The binder covers a patch of the target, Protein yippee-like, where several strands and their neighbouring loops expose aromatic and aliphatic side chains among charged ones. It is a 68-residue minibinder of three helices, and its third helix lies across this surface.

Target sequence: MGVIFLEHIGGTRLFSCASCDTNLTNRGQLISTRFTGATGRAFLFNKVVNLNYSEVQDRVMLTGRHMVRDVSCKNCDAKLGWVYEFATDDNQRYKEGRVILERALVTESDGMGDNI

Starting binder sequence: MSEKLKKRIRKNIDEIIAKYGDEKMAKQFLRFVLENAEDYDSEYEKLAMIDDFFYSIVSEIEEELKNQ

Modelled complex:
Amino acid sequence: MGVIFLEHIGGTRLFSCASCDTNLTNRGQLISTRFTGATGRAFLFNKVVNLNYSEVQDRVMLTGRHMVRDVSCKNCDAKLGWVYEFATDDNQRYKEGRVILERALVTESDGMGDNI
Amino acid sequence: MSEKLKKRIRKNIDEIIAKYGDEKMAKQFLRFVLENAEDYDSEYEKLAMIDDFFYSIVSEIEEELKNQ
């Protein structure tokens, strides 16, 4: 048994940390591919497991005030993205509690199926 | 691109330079906006995209400054 408690969210099309291959989420949790971060395209997911969260940051943005945390891999601490915990603009509130992962920082097991 | 959106982009560029002194990052921010703004249909969606990108850039700069 490992000392670090890691979860598995289930499913067949998985997203894992690109640095250490720790399971993070699956395609069934994917809400949007139309996000962007410093490394390029980013994905919005409903539920992601095995994350560490930074301290909350209060940011005034062009679309309103947000409370944000950076997220990193629980196993290797590689930066993976961020989560919006609060947004003042109604049009941004759909992001609350949902995790953005940058595409370049995760590995996807695509529609070619499960690991053998 | 509307004049309103151009002014907001300029403000973000000025903020990167003023707060962080990072002219290269400001140029990358401008290039990113120019290359990706056409993927979004409304000015509001463009602003939201800029917010996400700007946060991610600033977060990386602040993390590096904390470790230096």
């Amino acid at each position: 048994m490992g000392v670090i408690f890691l979860e598995h969210i289930g499913g067949t099309r998985l997203f894992s940390c690109a640095s250490c291959d720790t399971n993070l989420t699956n395609r069934g949790q994917l809400i949007s591919t139309r996000f962007t971060g410093a490394t390029g395209r980013a994905f919005l997911f409903n539920k992601v497991v095995n994350l560490n969260y930074s301290e909350v940051q209060d940011r005034v943005m062009l679309t309103g005030r947000h409370m944000v945390r950076d997220v990193s891999c629980k196993n290797c601490d590689a930066k993976l993205g961020w989560v919006y915990e609060f947004a003042t603009d109604d049009n941004q509130r759909y992001k609350e509690g949902r995790v953005i992962l940058e595409r370049a920082l995760v590995t996807e097991s695509d529609g070619m199926g499960d690991n053998i | 691109m509307s004049e309103k959106l151009k002014k907001r982009i300029r403000k973000n560029i000025d903020e990167i330079i003023a707060k962080y002194g990072d002219e290269k990052m400001a140029k990358q921010f401008l290039r990113f906006v120019l290359e990706n703004a056409e993927d979004y249909d409304s000015e509001y969606e463009k602003l939201a995209m800029i917010d996400d990108f700007f946060y991610s850039i600033v977060s990386e700069i602040e993390e590096e400054l904390k470790n230096q």

Every structure and effect described here comes from a structure prediction model, with no measurement of binding behind it. Each variant is made from the template, the best design so far, and ranked against it. Residues belong to the binder unless marked as the target's.

## Position 60

Problem: What follows from changing E to D at position 60, in helix 3?

Solution: The variant ranks about the same, and the starting design remains the template. E60 sits near the like charge of target E102, whereas the shorter D60 forms a salt bridge with target K79. The exchange looks favorable, yet brings no clear gain.

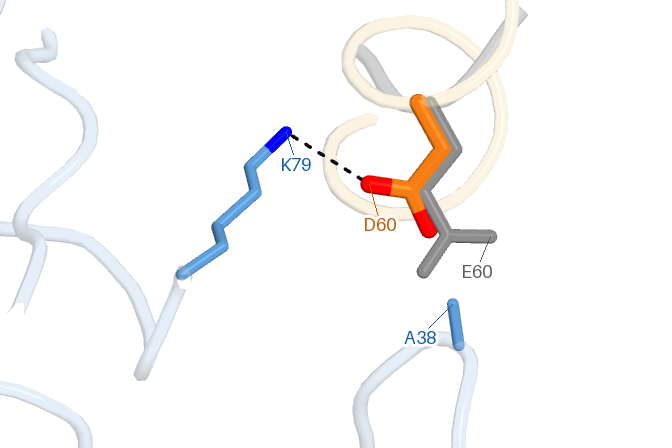
E to D at position 60 beside target A38 and K79, with the old side chain gray, the new one orange and target residues blue. Here and below, any dashes link polar atoms that lie close in one sampled model; a bond that most other predictions lack is treated as absent in the text.

## Position 63

Problem: Farther along helix 3, how does E to N at position 63 fare?

Solution: It ranks worse. E63 forms a salt bridge with target K79, which a neutral amide cannot reproduce. Losing that charge pair is a plausible cause, although the variant's placement is too uncertain to show it.

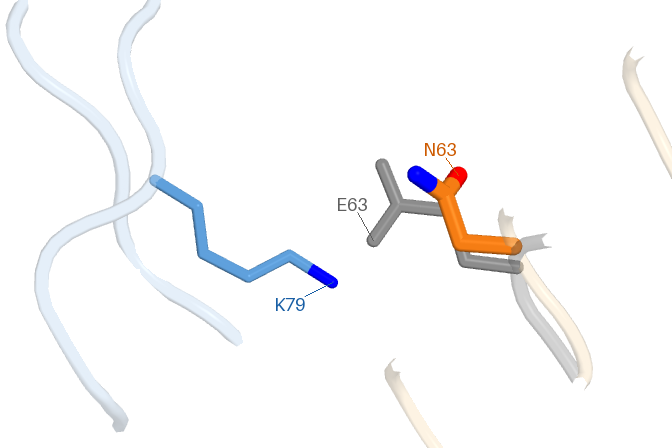
E to N at position 63, with target K79.

## Position 55

Problem: What happens with Y to R at position 55, in helix 3?

Solution: The variant ranks far lower. Y55 hydrogen-bonds to target Q57 and D70 and rests against target R59, M61, V68 and W82. No reliable pose emerges for the variant, but arginine probably fills this space poorly while bringing a positive charge near target R59.

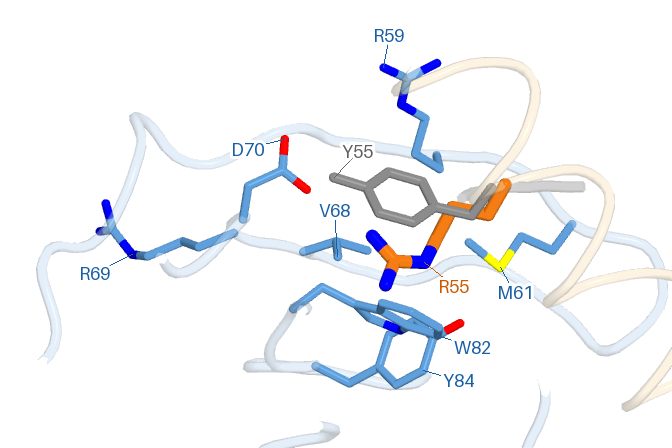
Y to R at position 55, overlaid on the template's pose, with target R59, M61, V68, D70 and W82.

## Positions 47 and 52

Problem: Suppose helix 3 takes both L to K at position 47 and D to N at position 52. Where does it rank?

Solution: Far below the template. L47 lies against target L62, while D52 touches target F35 and W82, hydrogen-bonds to target Y84 and pairs with target K95. One mutation puts charge at a hydrophobic contact, and the other removes it from a salt bridge. Either could be responsible, and the complex is too uncertain to inspect.

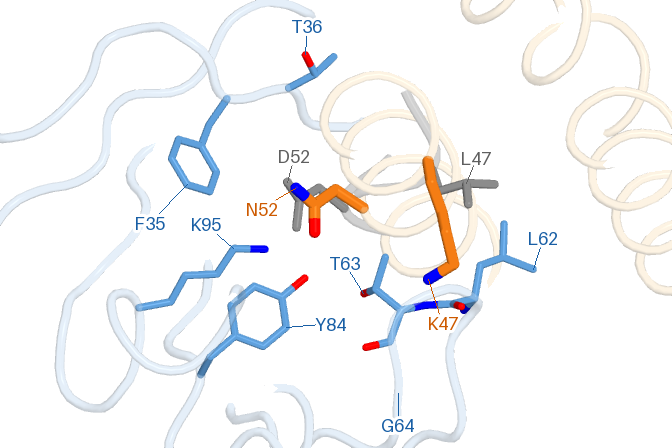
L to K at position 47 and D to N at position 52 on the template's pose, with target F35, L62, Y84 and K95.

## Position 8

Problem: In helix 1, what does R to A at position 8 do?

Solution: This variant ranks better and becomes the template. R8 contacts target L62 and hydrogen-bonds to its backbone; A8 keeps the contact without the bond. Perhaps holding a long, charged side chain beside that leucine costs more than the hydrogen bond repays.

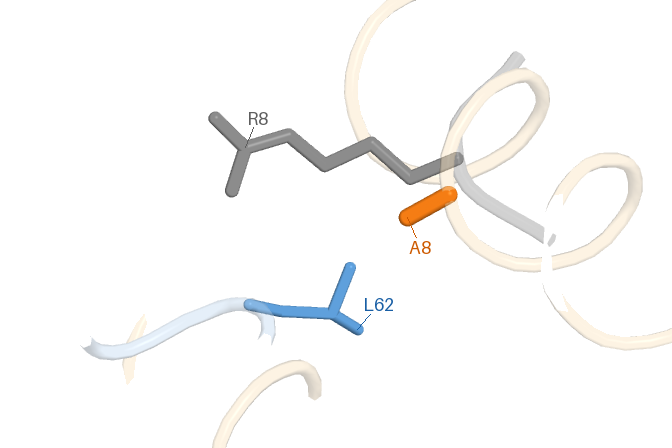
R to A at position 8, with target L62.

## Positions 41 and 50

Problem: How does the binder respond to D to S at position 41, in the loop before helix 3, with I to V at position 50, within that helix?

Solution: It underperforms badly in silico. D41 only grazes target R34, and I50 leans on target L62. Serine removes a negative charge near the arginine and valine shortens a hydrophobic contact, but the effects cannot be separated, and the new contacts are unresolved.

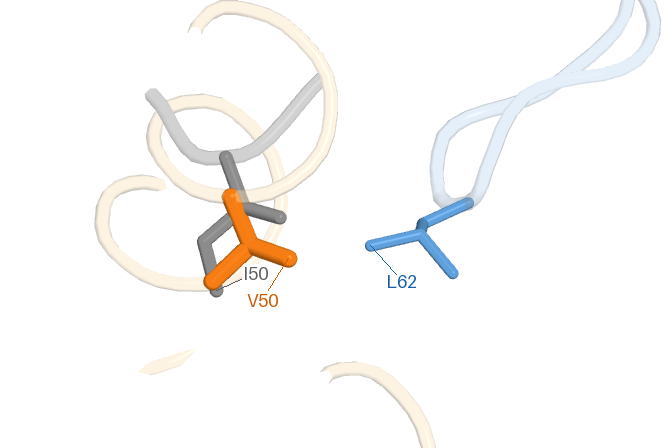
I to V at position 50 on the template's pose, with target L62.

## Positions 45 and 47

Problem: What should we expect from E to R at position 45 plus L to F at position 47, both early in helix 3?

Solution: The pair is predicted to be very harmful. In the template, E45 brushes target R34 and L47 meets target L62. Arginine might repel target R34, or phenylalanine might crowd the leucine's loop; there is no trustworthy pose on which to check either idea.

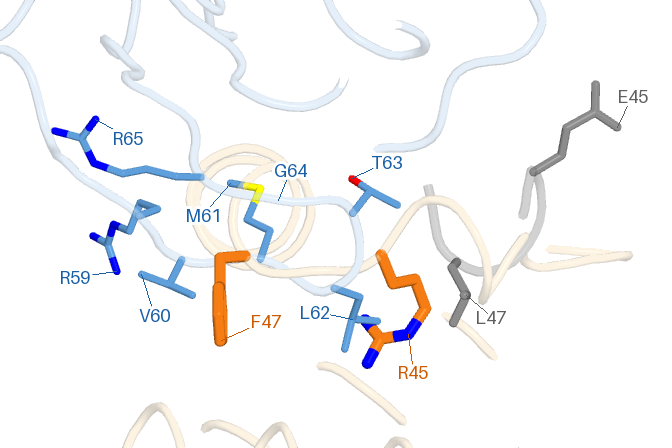
E to R at position 45 and L to F at position 47 on the template's pose, with target M61, L62 and T63.

## Position 45

Problem: And what of E to N at position 45 by itself?

Solution: It ranks far worse, with no dependable placement on the target. The faint contact between E45 and target R34 does not explain so large an effect. The negative charge may act at a distance, or asparagine may support the helix less well than glutamate.

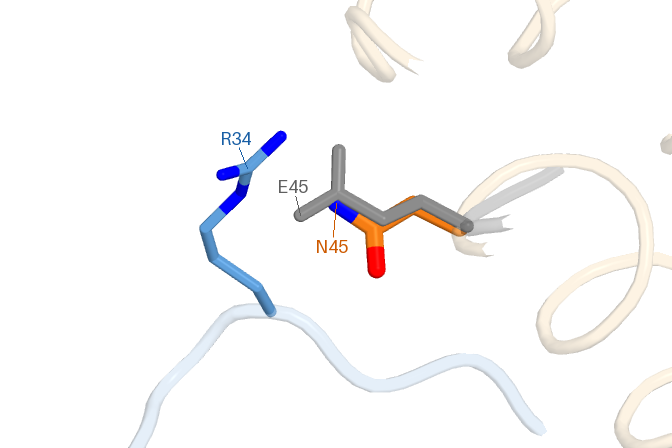
E to N at position 45 on the template's pose, with target R34.

## Positions 32 and 60

Problem: What comes of combining F to V at position 32, in helix 2, with E to D at position 60?

Solution: The variant ranks higher, and both mutations enter the template. F32 presses against target T36, which V32 hardly reaches. E60 only skims target A38 and K79 in this background, while D60 forms a salt bridge with that lysine. Since the aspartate made little difference earlier, reduced bulk at position 32 may matter, but valine is not tested alone.

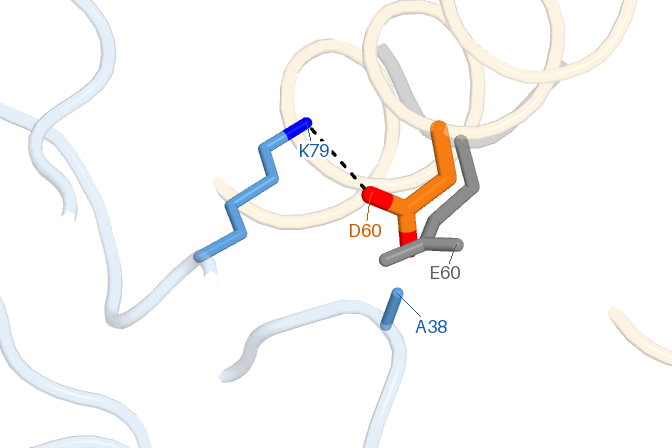
E to D at position 60, with target A38 and K79.

## Position 52

Problem: D to E at position 52 lengthens an acid by one carbon. What is the effect?

Solution: The mutation is predicted to weaken binding. E52 keeps the contact with target F35 and the salt bridge to target K95, but loses the packing against target W82 and the hydrogen bond to target Y84. Y55 also shifts its packing from target D70 to target Q57, and E63 approaches the like charge of target D70. Length appears to matter here even when charge is preserved.

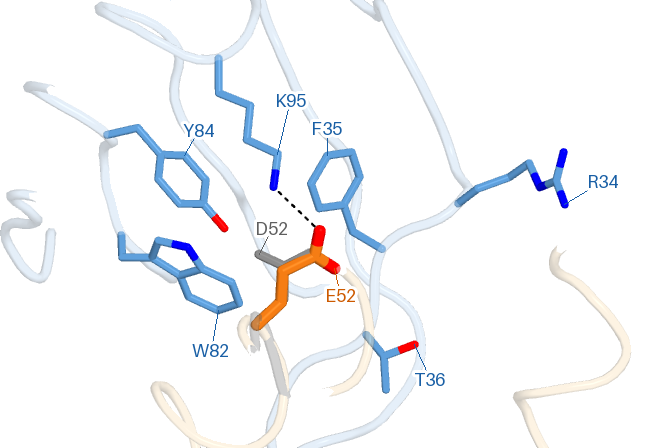
D to E at position 52, with target F35, W82, Y84 and K95.

## Position 53

Problem: One residue along, how does F to V at position 53 compare?

Solution: It far outperforms the template in silico and replaces it. F53 lies across target T36, G37 and A38, with a backbone hydrogen bond to the threonine; V53 keeps only the packing against target T36. Elsewhere, Q28 and Y40 gain hydrogen bonds to the backbone of target A38 and F35, respectively, and N36 reaches target T36. L47 lets go of target L62, and D52 of target F35. The smaller side chain probably lets helix 2 settle closer to the target loop.

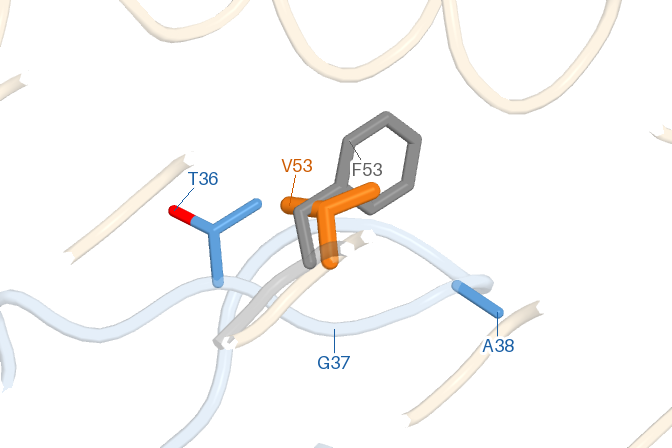
F to V at position 53, with target T36, G37 and A38.

## Positions 51 and 62

Problem: Where do D to L at position 51 and E to K at position 62, both in helix 3, leave the design?

Solution: It ranks far lower. D51 hydrogen-bonds to the backbone of target L62 and T63 and to the threonine's side chain. L51 cannot do so and touches only target M61, while K62 forfeits the salt bridge from E62 to target R59. A8 and I50 also lose target L62, and Y44 loses target N91. Both mutations may contribute.

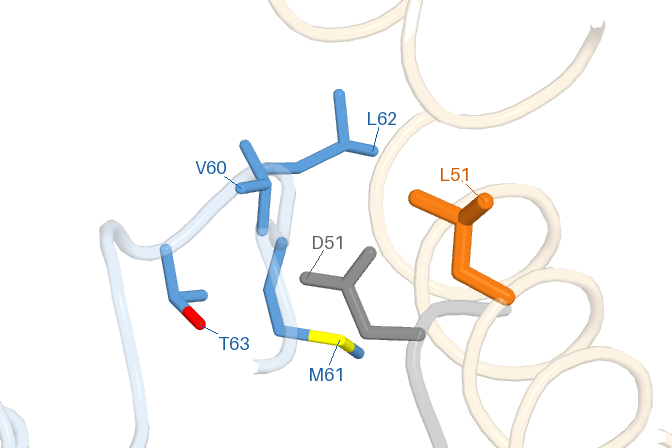
D to L at position 51, with target M61, L62 and T63.

## Positions 12 and 53

Problem: What results from N to L at position 12, in helix 1, together with V to Q at position 53?

Solution: Binding is predicted to weaken greatly. N12 lightly touches target L62 and V53 sits against target T36, but neither replacement holds a steady contact. The links from N36, D41 and Y44 to target T36, R34 and Q92, respectively, also suffer. A longer, polar glutamine may fit poorly against the loop, though the leucine could share the blame.

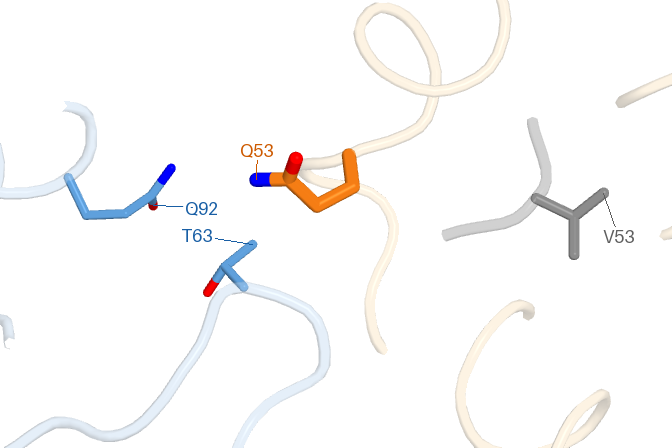
V to Q at position 53, with the template laid onto the variant's pose and target T63 and Q92 drawn.

## Positions 28 and 56

Problem: Consider Q to W at position 28, in helix 2, with S to T at position 56, in helix 3. What changes?

Solution: The pair is predicted to be harmless but no improvement, so the template stays. W28 preserves the hydrogen bond to the backbone of target A38. T56 bonds to that backbone too and, like serine, nestles against target G37, A38 and W82, but loses the hydrogen bond to target E102. The salt bridge from D52 to target K95 also goes, so these losses seem either tolerable or offset.

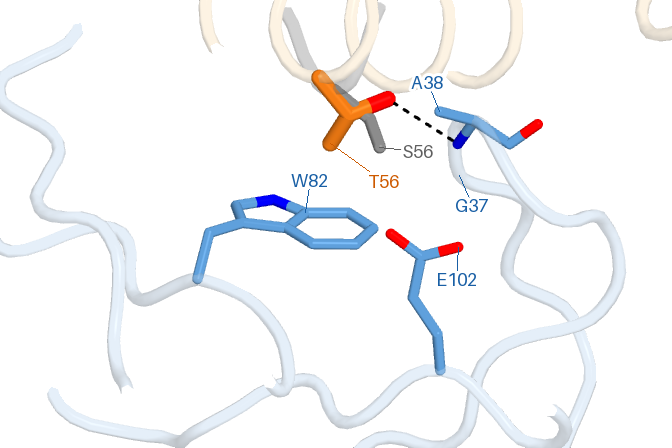
S to T at position 56, with target G37, A38, W82 and E102.

## Position 60 again

Problem: How does D to N at position 60 affect the ranking?

Solution: It is essentially unchanged, and the template keeps D60. The salt bridge to target K79 gives way to glancing contacts with target A38 and K79. As the earlier single mutation here suggests, this bridge seems to contribute little.

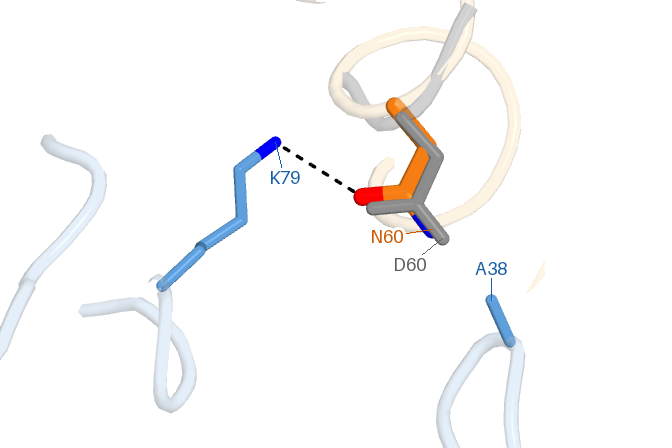
D to N at position 60, with target A38 and K79.

## Positions 41 and 44

Problem: What do D to F at position 41 and Y to F at position 44, near the start of helix 3, do together?

Solution: They rank far worse, and the binder's placement becomes uncertain. In this template D41 forms a salt bridge with target R34, while Y44 hydrogen-bonds to target D89 and Q92. A phenylalanine side chain can do neither job, so this variant alone cannot tell us which loss matters.

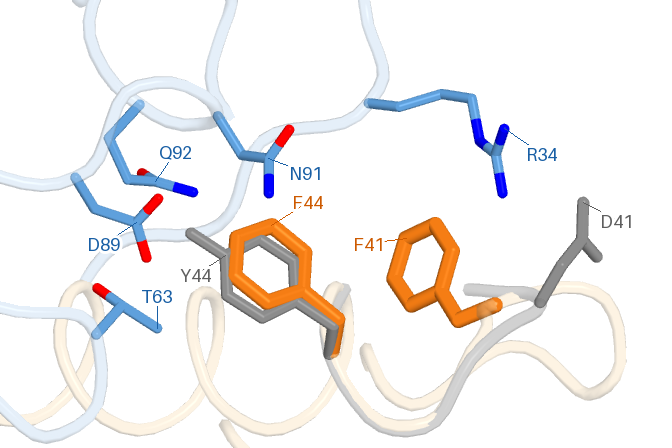
D to F at position 41 and Y to F at position 44 on the template's pose, with target R34, D89 and Q92.

## Positions 32 and 51

Problem: How does V to L at position 32 fare alongside D to F at position 51?

Solution: The variant underperforms in silico. L32 makes firmer contact with target A38, and F51 lies against target R59, M61 and H66 but gives up the aspartate's hydrogen bonds. Although Y44 and Y55 gain contacts, A8 and I50 leave target L62, and D52 loses its bridge to target K95. Added packing may be a poor substitute for the polar bonds at position 51, though neither mutation is isolated.

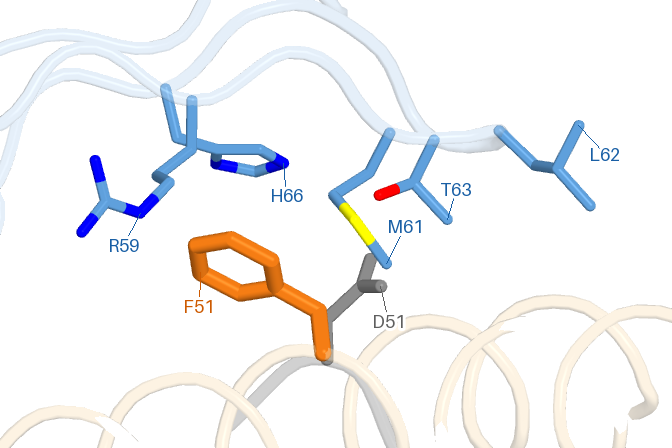
D to F at position 51, with target R59, M61, L62, T63 and H66.

## Positions 45 and 57

Problem: What if E to R at position 45 accompanies I to V at position 57, also in helix 3?

Solution: The combination is predicted to be very harmful and yields no credible pose. Valine trims a side chain that touches target A38, and arginine reverses a charge near target R34. Every variant that replaces E45 ranks far lower, which casts suspicion on the arginine without clearing the valine.

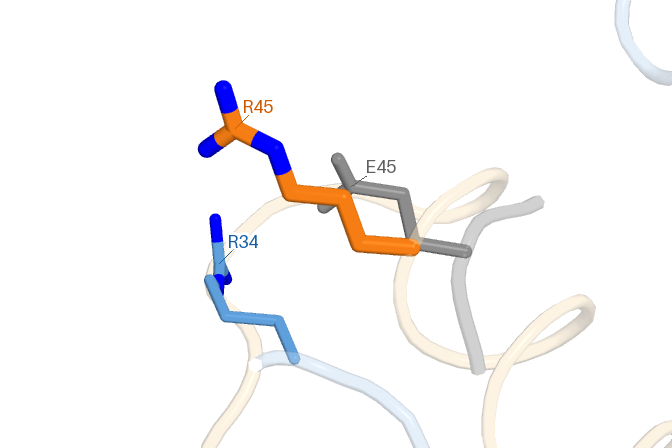
E to R at position 45 on the template's pose, with target R34.

## Position 44

Problem: What does Y to F at position 44 do on its own?

Solution: It ranks about level with the template, which is retained. F44 lacks the hydrogen bonds to target D89 and Q92, but its ring fits against target T63, D89, N91 and Q92. E62 also loses its bridge to target R59. The hydroxyl appears dispensable, implicating D to F at position 41, alone or in combination, in the earlier drop.

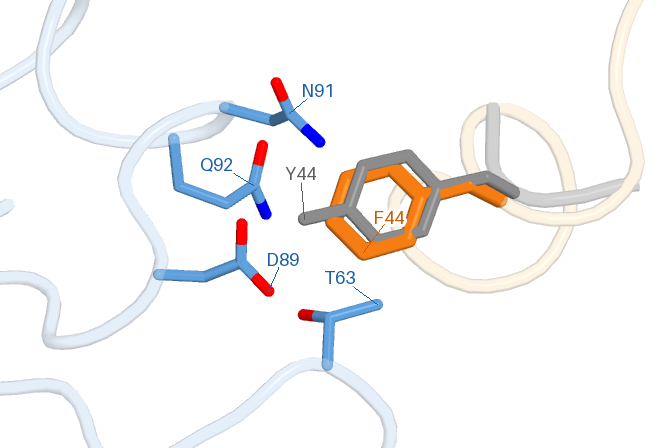
Y to F at position 44, with target T63, D89, N91 and Q92.

## What the predictions favor

The best design carries R to A at position 8, F to V at position 32, F to V at position 53 and E to D at position 60. It ranks far better than the start, and its interface is predicted with confidence.

Best binder sequence: MSEKLKKAIRKNIDEIIAKYGDEKMAKQFLRVVLENAEDYDSEYEKLAMIDDVFYSIVSDIEEELKNQ

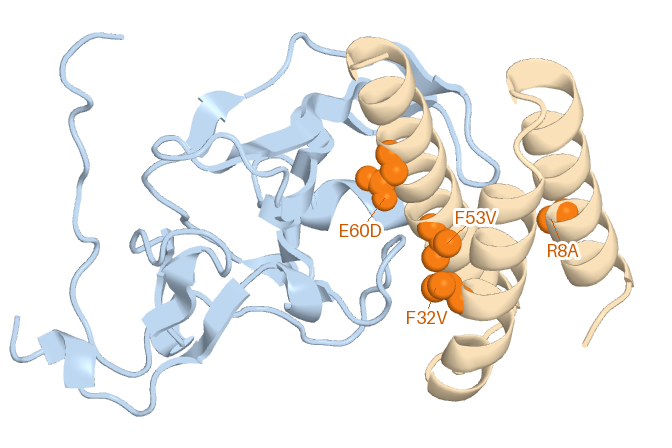
The whole final complex, with the target pale blue, the binder pale orange and side chains that differ from the start as orange spheres.

Helix 3 carries most of the modelled interface. The predictions favor tyrosine at position 55 against the target's strands, aspartate at position 52 beside target W82, Y84 and K95, and, judging from paired mutations, aspartate at position 51 to bond with the loop at target L62 and T63. Either tyrosine or phenylalanine serves at position 44. Acids are favored at position 45 and probably 41, near target R34, and at position 63, near target K79, whereas position 60 tolerates either acid or asparagine.

Beside the target's loops, the predictions favor small nonpolar side chains: alanine at position 8, valine at position 53 and possibly valine at position 32. They argue against restoring bulk there, putting arginine at position 55, lengthening D52, making position 51 hydrophobic or removing the acids near target R34.